Changes to a nanobody against a Burkholderiales pilus formation protein

The target was the pilus formation protein N-terminal domain-containing protein from Burkholderiales.

Target sequence: MNRVLRTNSMRSASFRLGLAMLLCWMSAGMAQAQLQRLFPSGSLKGMASFGSWPDITINCVPYTLGPGVRVLDAEQRVVLTGQLPGLESAVVFLRDASGSVFRVWLVSPKDPSLATVPNAASNCGFGAG

Starting nanobody: QVQLVESGGGLVQAGGSLRLSCAASGYIRSILGMGWFRQAPGKEREGVAAMMWSFGNTLYADSVKGRFTISRDKGKNTVYLQMDSLKPEDTATYYCAAKVIVSRGGVELHWGQGTQVTVSS

Computed backbone of the complex, before any changes:
């Protein structure tokens, strides 16, 4: 269960969806993608566990929250840093050039906007043994 | 430093049950997962069952699916293996393993000393 699942089809899905919508007769061709634009290029998704500041583990890979990090809940409200320890959630996250996490969105794992977001690498297996 | 202490092994007749426990202690920043491996004499060590710590996802070897159940108590840093319908083929030394983040942020894999399970026919 804990292997990284990467769907290579996600990298080209927005281009193919654009072409498919041209074939659609419906006047509703405007709206399908608007919620999916919430996540910047370079975002990844995974299952996160927040530790003591500044620790976050995503797919069993340790990361560090940057000092200016914003964590946003499903209602786009800022989660205060004192509220993070012990929190476990599916997330979308974005790293800066140093590799620190500077944006986290708490998401439902069933959120359809996640379909285009790549999975983060996983280190959840016991592969060394 | 991290220590893993297994308990619960022993001798049991085929068809019987045992429950193994493994408690993790020491300088652990967080536990990523814990699991069980076994090694029979003359054989290579093999994975038996594993559990991801935060979300509780499990993985089982095909040879034990439906007979063994892994569970955890997060508050005690303890993993359990309930072994039912035991067969002589399950005879082995059972080792607890833990993948942890230690104080410096590194990921380490630690092993217990093992507990013997012997299943007589």
């Amino acid at each position: 269960m804990n292997r990284v699942l990467r769907t290579n089809s996600m990298r080209s899905a927005s281009f193919r969806l654009g072409l498919a919508m041209l074939l659609c007769w419906m006047s509703a061709g405007m709206a399908q993608a608007q919620l999916q634009r919430l996540f910047p290029s370079g975002s990844l998704k995974g299952m996160a566990s927040f530790g003591s500041w500044p620790d976050i583990t995503i797919n069993c890979v340790p990361y560090t929250l940057g000092p200016g990090v914003r964590v946003l809940d499903a209602e786009q409200r800022v989660v205060l840093t004192g509220q993070l320890p012990g929190l476990e959630s599916a997330v979308v996250f974005l790293r800066d050039a140093s590799g620190s996490v500077f944006r986290v969105w708490l998401v439902s794992p069933k959120d359809p906007s996640l379909a285009t977001v790549p999975n983060a690498a996983s280190n959840c297996g016991f592969g060394a043994g | 430093q991290v220590q893993l202490v297994e308990s619960g092994g022993g001798l049991v007749q085929a068809g019987g049950s045992l429950r193994l426990s493994c408690a993790a202690s020491g300088y652990i920043r967080s536990i990523l997962g814990m699991g069980w491996f076994r090694q029979a004499p003359g054989k290579e060590r093999e994975g038996v069952a594993a559990m991801m710590w935060s979300f509780g996802n499990t993985l089982y070897a095909d040879s034990v699916k439906g007979r063994f159940t892994i569970s955890r108590d997060k508050g005690k840093n303890t993993v359990y293996l309930q072994m039912d319908s035991l067969k002589p083929e399950d005879t082995a030394t059972y080792y607890c393993a833990a993948k942890v983040i230690v104080s410096r942020g590194g990921v380490e894999l630690h092993w217990g000393q093992g507990t013997q399970v012997t299943v007589s026919s």

All structures and binding effects described here came from computational prediction, and none was measured.

The first mutant, Lys99→Glu in the nanobody's CDR3 (numbering is sequential along each chain), was predicted to be strongly deleterious. In the starting design, Lys99 hydrogen-bonded to the side chain of target Asn123 and to the backbone of Asn123 and Gly125, while resting against Phe126. Lysine can donate hydrogen bonds to carbonyl oxygens, whereas glutamate is shorter, negatively charged and normally only an acceptor. That mismatch may explain why the mutant had no reliable placement on the target. The starting design remained the current lead.

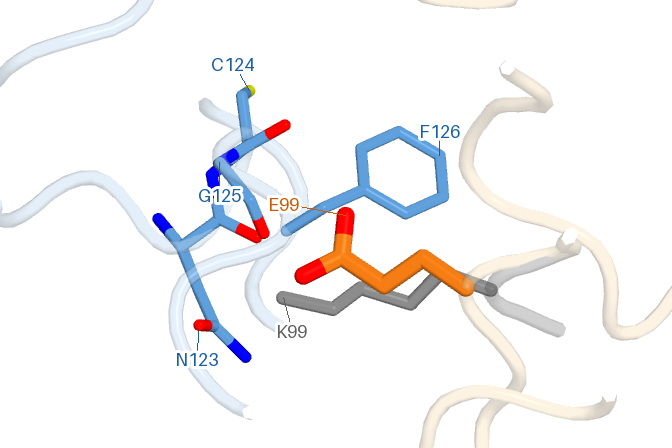
Lys99→Glu is laid onto the earlier pose beside target Asn123, Cys124, Gly125 and Phe126, with the old side chain gray, the new one orange and target residues blue. Here and below, any dashes link polar atoms that lie close in one sampled model; the text goes by what most predictions agree on, which may be fewer bonds.

Leu32→Pro, in CDR1, was predicted to be harmful. The leucine had made a nonpolar contact with target Cys60, and with proline the binding arrangement became uncertain. Proline has less reach and restricts the backbone, so it may have removed the contact or distorted the loop.

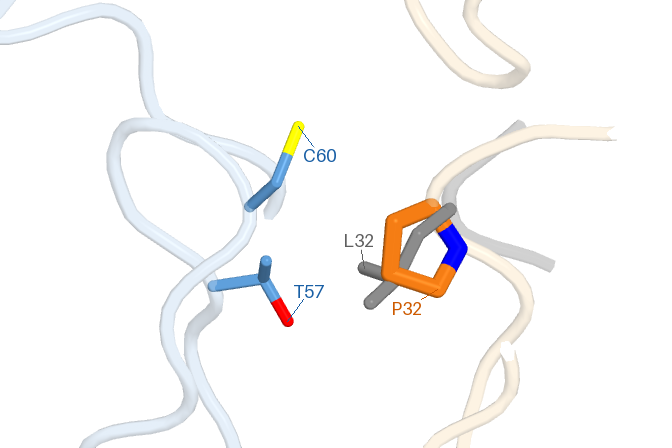
Leu32→Pro is shown with target Thr57 and Cys60.

At the same position, Leu32→Arg was predicted to be severely harmful. No dependable complex emerged. A long, charged side chain was probably a poor substitute for leucine against target Cys60, since shielding a charge from water is costly without a partner to compensate.

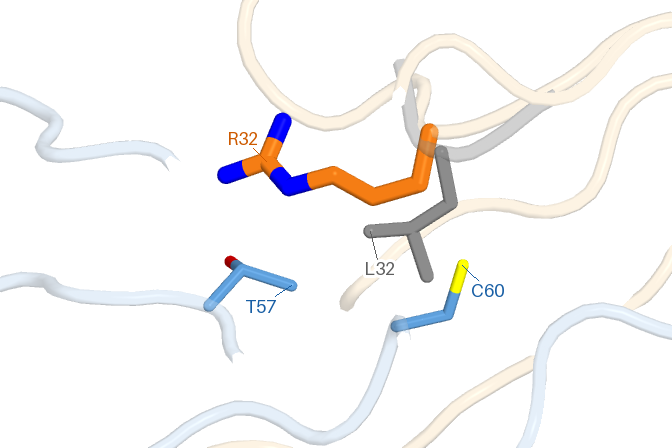
Leu32→Arg is overlaid on the earlier pose near target Thr57 and Cys60.

The CDR2 change Phe55→Tyr was predicted to be deleterious. Phe55 had lain across target Met47, Ala48 and Glu88, but the tyrosine mutant could not be positioned with certainty. Tyrosine adds only a hydroxyl, which suggests that this patch lacked either the room or a suitable partner for a polar group at the ring's tip.

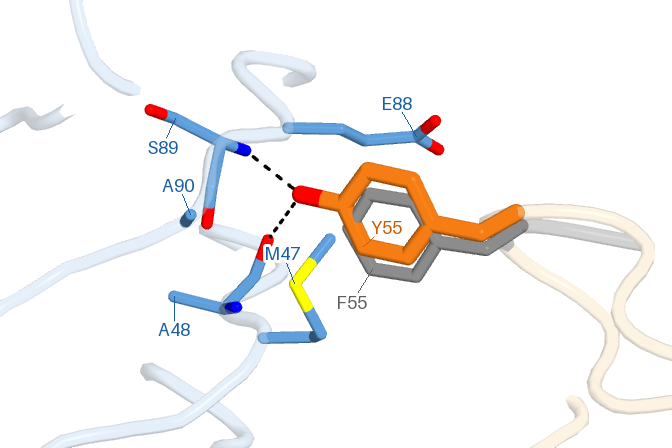
Phe55→Tyr appears beside target Met47, Ala48, Glu88, Ser89 and Ala90.

Met52→Pro, also in CDR2, was predicted to be harmful. Methionine had touched target Cys124, and the mutant gave no trustworthy bound structure. Losing that contact could have mattered, but proline also removes a backbone hydrogen-bond donor and may have disturbed the shape of CDR2.

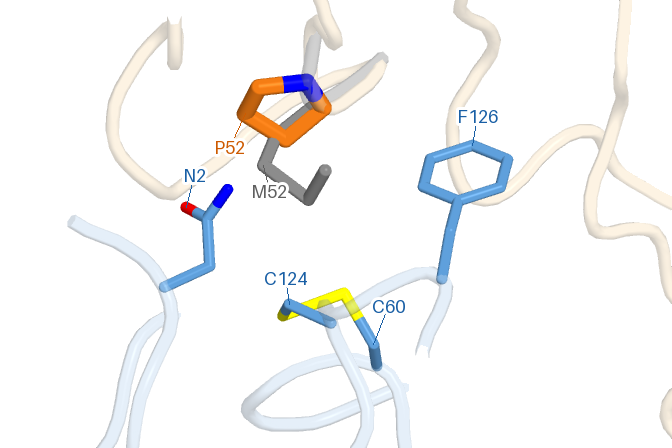
Met52→Pro is laid onto the earlier pose with target Asn2, Cys60, Cys124 and Phe126.

In CDR3, Ile101→Phe was predicted to be roughly neutral. Isoleucine and phenylalanine both leaned on target Pro62, so the site seemed to accept either hydrophobic shape without rewarding the larger one. The current lead kept its isoleucine.

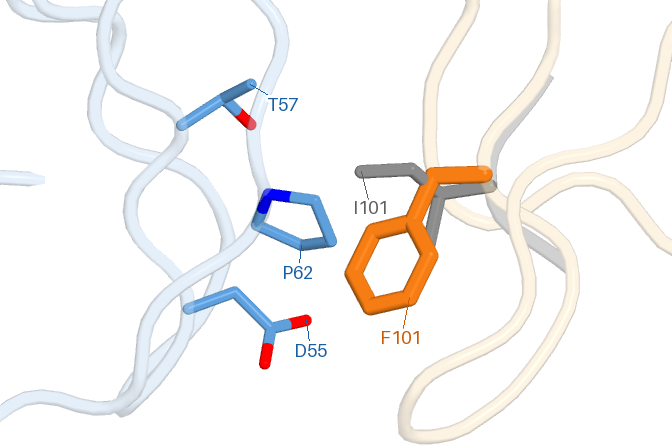
Ile101→Phe is shown near target Asp55, Thr57 and Pro62.

Leu32→Ile was predicted to be deleterious. Where leucine had met target Cys60, the isoleucine mutant lacked a well-defined binding mode. The two residues match in size and are both hydrophobic, but isoleucine branches closer to the backbone. Taken with proline and arginine, this suggested that the position depended on leucine's particular shape as well as its nonpolar character.

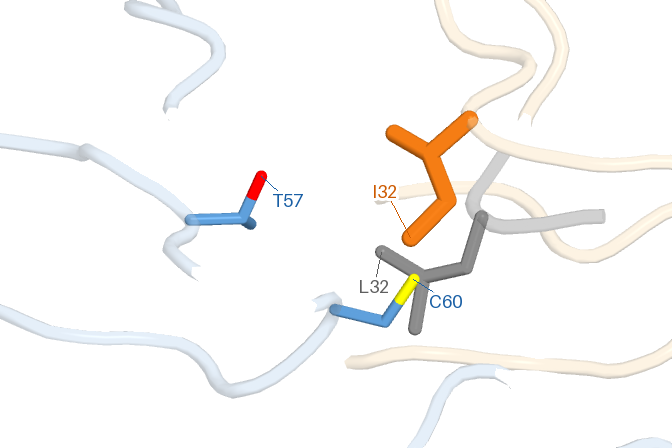
Leu32→Ile is drawn with target Thr57 and Cys60.

The double change Gly33→Val + Met52→Ser was predicted to be beneficial. Gly33 in CDR1 had only grazed target Phe126, whereas valine settled against it. Ser52 gave up methionine's contact with target Cys124 and had no consistent partner, while binder Phe55 gained a contact with target Ser89. Added nonpolar surface beside Phe126 is a plausible explanation, and the smaller serine may have made room for the valine. Neither change was tested alone, so the credit could not be divided. Both were carried forward in the current lead.

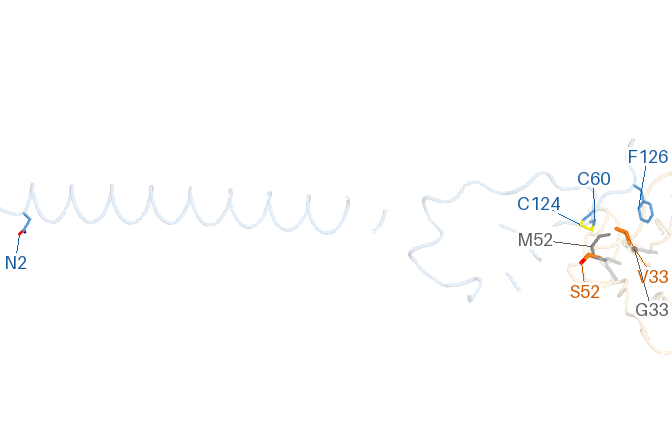
Gly33→Val + Met52→Ser is shown with target Asn2, Cys60, Cys124 and Phe126.

On that background, Phe55→Arg was predicted to be highly deleterious. The phenyl ring had covered target Met47, Ala48, Glu88 and Ser89, and arginine left the complex poorly defined. A nearby glutamate can make a positive charge look attractive, but this patch apparently favored a flat, nonpolar face.

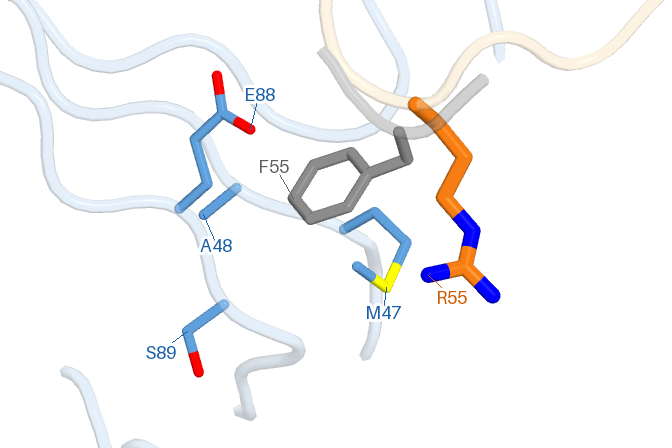
Phe55→Arg appears with target Met47, Ala48, Glu88 and Ser89.

Phe55→Asn + Leu109→Glu was predicted to be harmful. Asn55 kept none of the ring's contacts. In CDR3, Glu109 stayed against target Phe126, as leucine had, and added a hydrogen bond to the Gly127 backbone. The nanobody also shifted. Its Arg29 traded a salt bridge with target Asp55 for a hydrogen bond to target Ser52, and its Gly105 backbone bonded to Asp55. Binder Ala50 lost touch with target Phe126, and binder Ser54 lost its hydrogen bond to target Ser49. The new polar contacts apparently did not repay the losses, although neither change could be blamed alone.

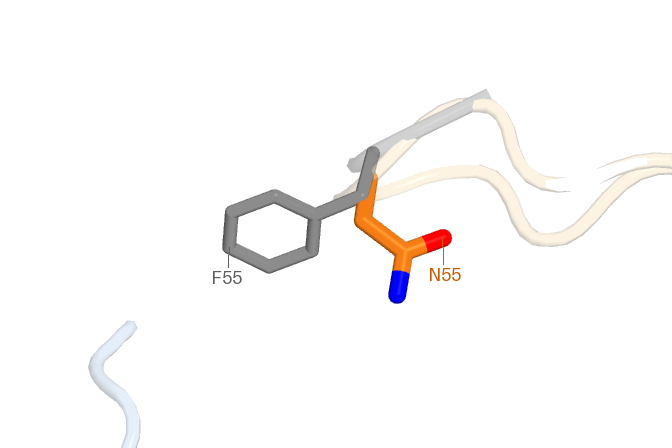
Phe55→Asn is shown with the old binder laid onto the new pose and no target residue close enough to draw.

Lys99→Gly was predicted to be very harmful. In the current lead, the lysine hydrogen-bonded to target Asn123 and the Gly125 backbone and lay alongside Phe126. Without that side chain, no convincing complex was found. Because glycine introduces no opposing charge, the result implied that lysine contributed something of its own, though extra backbone flexibility may also have hurt.

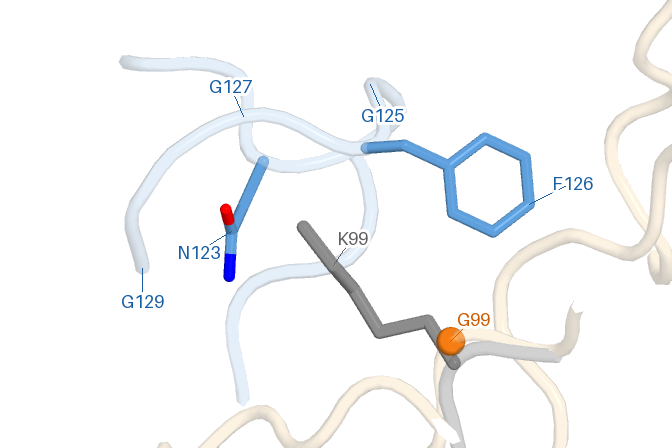
Lys99→Gly is overlaid on the earlier pose beside target Asn123, Gly125, Phe126, Gly127 and Gly129.

Ser54→Pro, in CDR2, was predicted to be essentially harmless, with no clear gain. Serine's hydrogen bonds to target Ser49 and Glu88 gave way to simple packing against Ser49. Elsewhere, binder Ser52 reached target Cys124 and binder Arg104 reached target Pro54, while binder Phe55 lost target Ser89. These exchanges may have balanced out, or the serine's hydrogen bonds may have been worth little. The change was not kept.

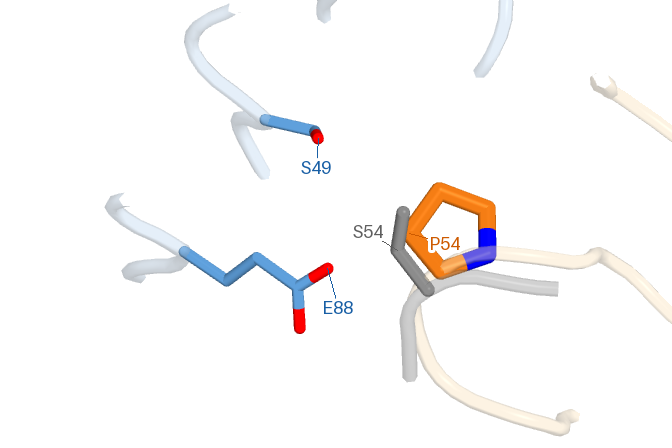
Ser54→Pro is drawn beside target Ser49 and Glu88.

Phe55→Glu was predicted to be strongly deleterious. The mutant had no reliable bound arrangement to replace the ring's contacts with target Met47, Ala48, Glu88 and Ser89. Repulsion from Glu88 may have contributed, but arginine had fared badly too, so loss of the nonpolar ring was the simpler common explanation.

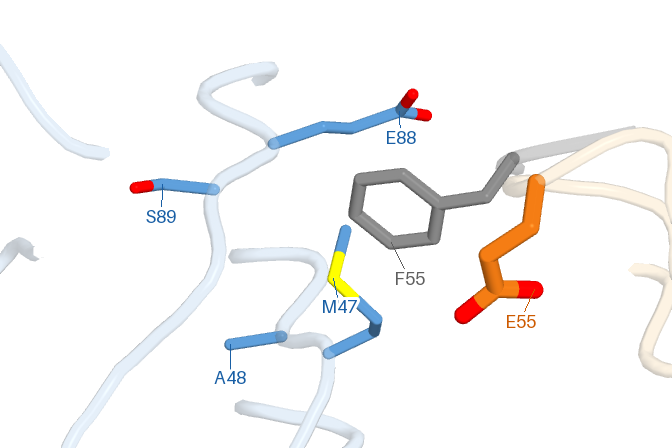
Phe55→Glu is shown with target Met47, Ala48, Glu88 and Ser89.

Lys99→Gln was predicted to be severely deleterious. Glutamine can donate hydrogen bonds and might in principle have inherited lysine's links to target Asn123 and Gly125, yet the nanobody's placement became uncertain. A shorter, neutral donor seemed unable to replace lysine's reach and positive charge.

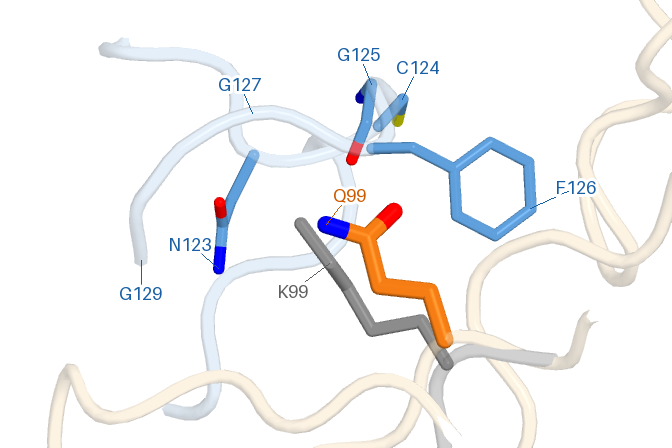
Lys99→Gln is laid onto the earlier pose near target Asn123 through Gly127 and Gly129.

In CDR1, Ser30→Lys was predicted to be helpful. Serine had made no lasting contact with the target, whereas lysine hydrogen-bonded to target Ser49 and rested against Thr57. Its length probably let it span a gap, with the hydrocarbon stem supplying packing and the amino group meeting a polar partner. This mutant became the current lead, adding Lys30 to Val33 and Ser52.

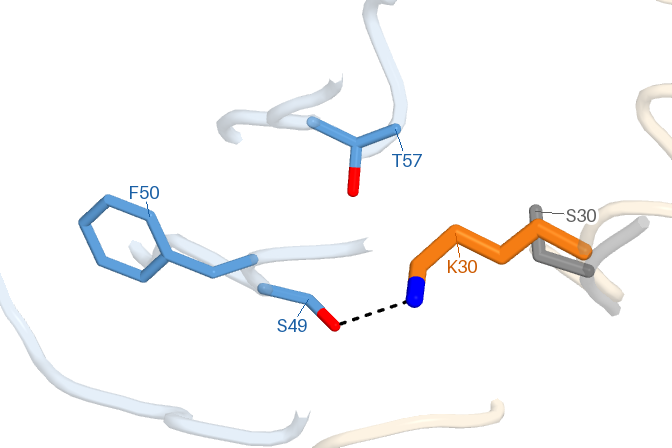
Ser30→Lys appears with target Ser49, Phe50 and Thr57.

Made from that design, Lys99→Asn was predicted to be highly harmful. Lysine had still engaged target Asn123, Gly125 and Phe126, and the mutant yielded no dependable complex. Asparagine carries the same amide as glutamine on an even shorter stem, so it presumably fell short for similar reasons.

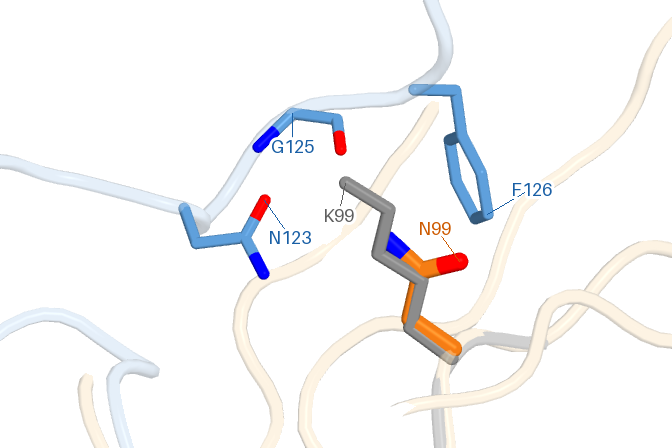
Lys99→Asn is overlaid on the earlier pose with target Asn123, Gly125 and Phe126.

The CDR3 pair Lys99→Leu + Arg104→Tyr was predicted to be strongly deleterious. Leucine could imitate lysine's nonpolar stem but not its hydrogen bonds to target Asn123 and Gly125. Arg104 had hydrogen-bonded to the backbone of target Trp53 and lain against Asp55 in a salt bridge, which neutral tyrosine cannot form. The mutant could not be placed reliably. Since every other replacement of Lys99 had been very damaging alone, the result said little about Tyr104 itself.

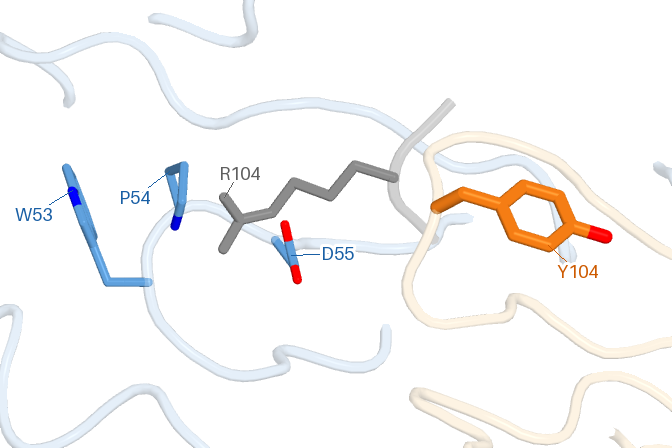
Arg104→Tyr is laid onto the earlier pose beside target Trp53, Pro54 and Asp55.

Ala97→Phe, at the base of CDR3, was predicted to be beneficial. Both residues touched target Phe126, but phenylalanine offered a much broader nonpolar surface, and the surrounding contacts reorganized. Binder Val33, Lys99 and Leu109 no longer lay against Phe126, while binder Leu59 now did. Val33 gained a contact with target Cys60, and Lys99 regained a hydrogen bond to the Asn123 backbone. The new ring probably gave Phe126 a better-fitting pocket, and the change was kept.

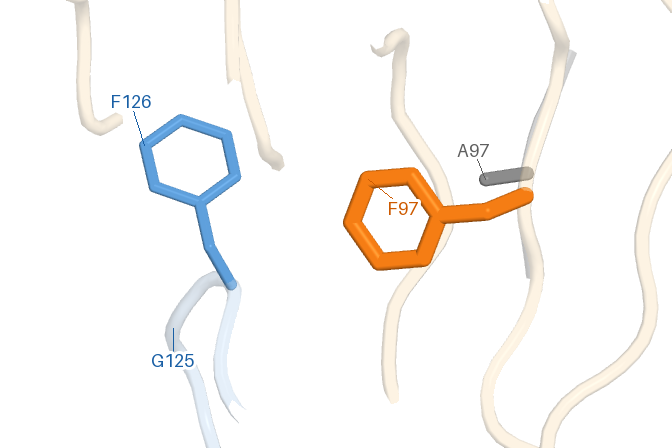
Ala97→Phe is shown with target Gly125 and Phe126.

The best design overall thus carried Ser30→Lys + Gly33→Val + Met52→Ser + Ala97→Phe. It was predicted to be far better than the starting nanobody, and its interface was modelled with confidence.

Final nanobody: QVQLVESGGGLVQAGGSLRLSCAASGYIRKILVMGWFRQAPGKEREGVAAMSWSFGNTLYADSVKGRFTISRDKGKNTVYLQMDSLKPEDTATYYCFAKVIVSRGGVELHWGQGTQVTVSS

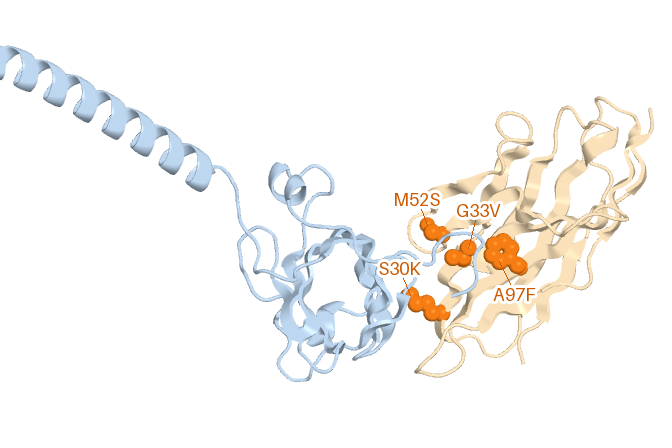
The whole final complex shows the target in pale blue, the binder in pale orange and the side chains that differ from the start as orange spheres.

For this target, the predictions favored a hydrophobic pocket around target Phe126, lined in the final design by binder Phe37, Ala50, Leu59 and Phe97. Beside it they favored Lys99, whose long, positive side chain hydrogen-bonded to the target loop at Asn123, Gly125 and Gly127. They also favored Leu32 against target Thr57 and Cys60, the pairing of Val33 with a small Ser52 near target Cys124, and an unsubstituted Phe55 ring over target Met47, Ala48, Glu88 and Ser89. Lys30 extended the interface to target Ser49 and Thr57. Salt bridges from binder Arg29 and Arg104 to target Asp55, and from binder Lys74 to target Glu88, were present in the model, but their separate worth was not tested.

The predictions argued against replacing binder Lys99 with an acidic or neutral residue, putting charge or added polarity at position 55, exchanging Leu32 even for its isomer, and placing proline at position 52. Proline at 54 and phenylalanine at 101 were tolerated without benefit. On the whole, they favored keeping Leu32, Phe55 and Lys99 intact and building new contacts from positions where small residues had left room.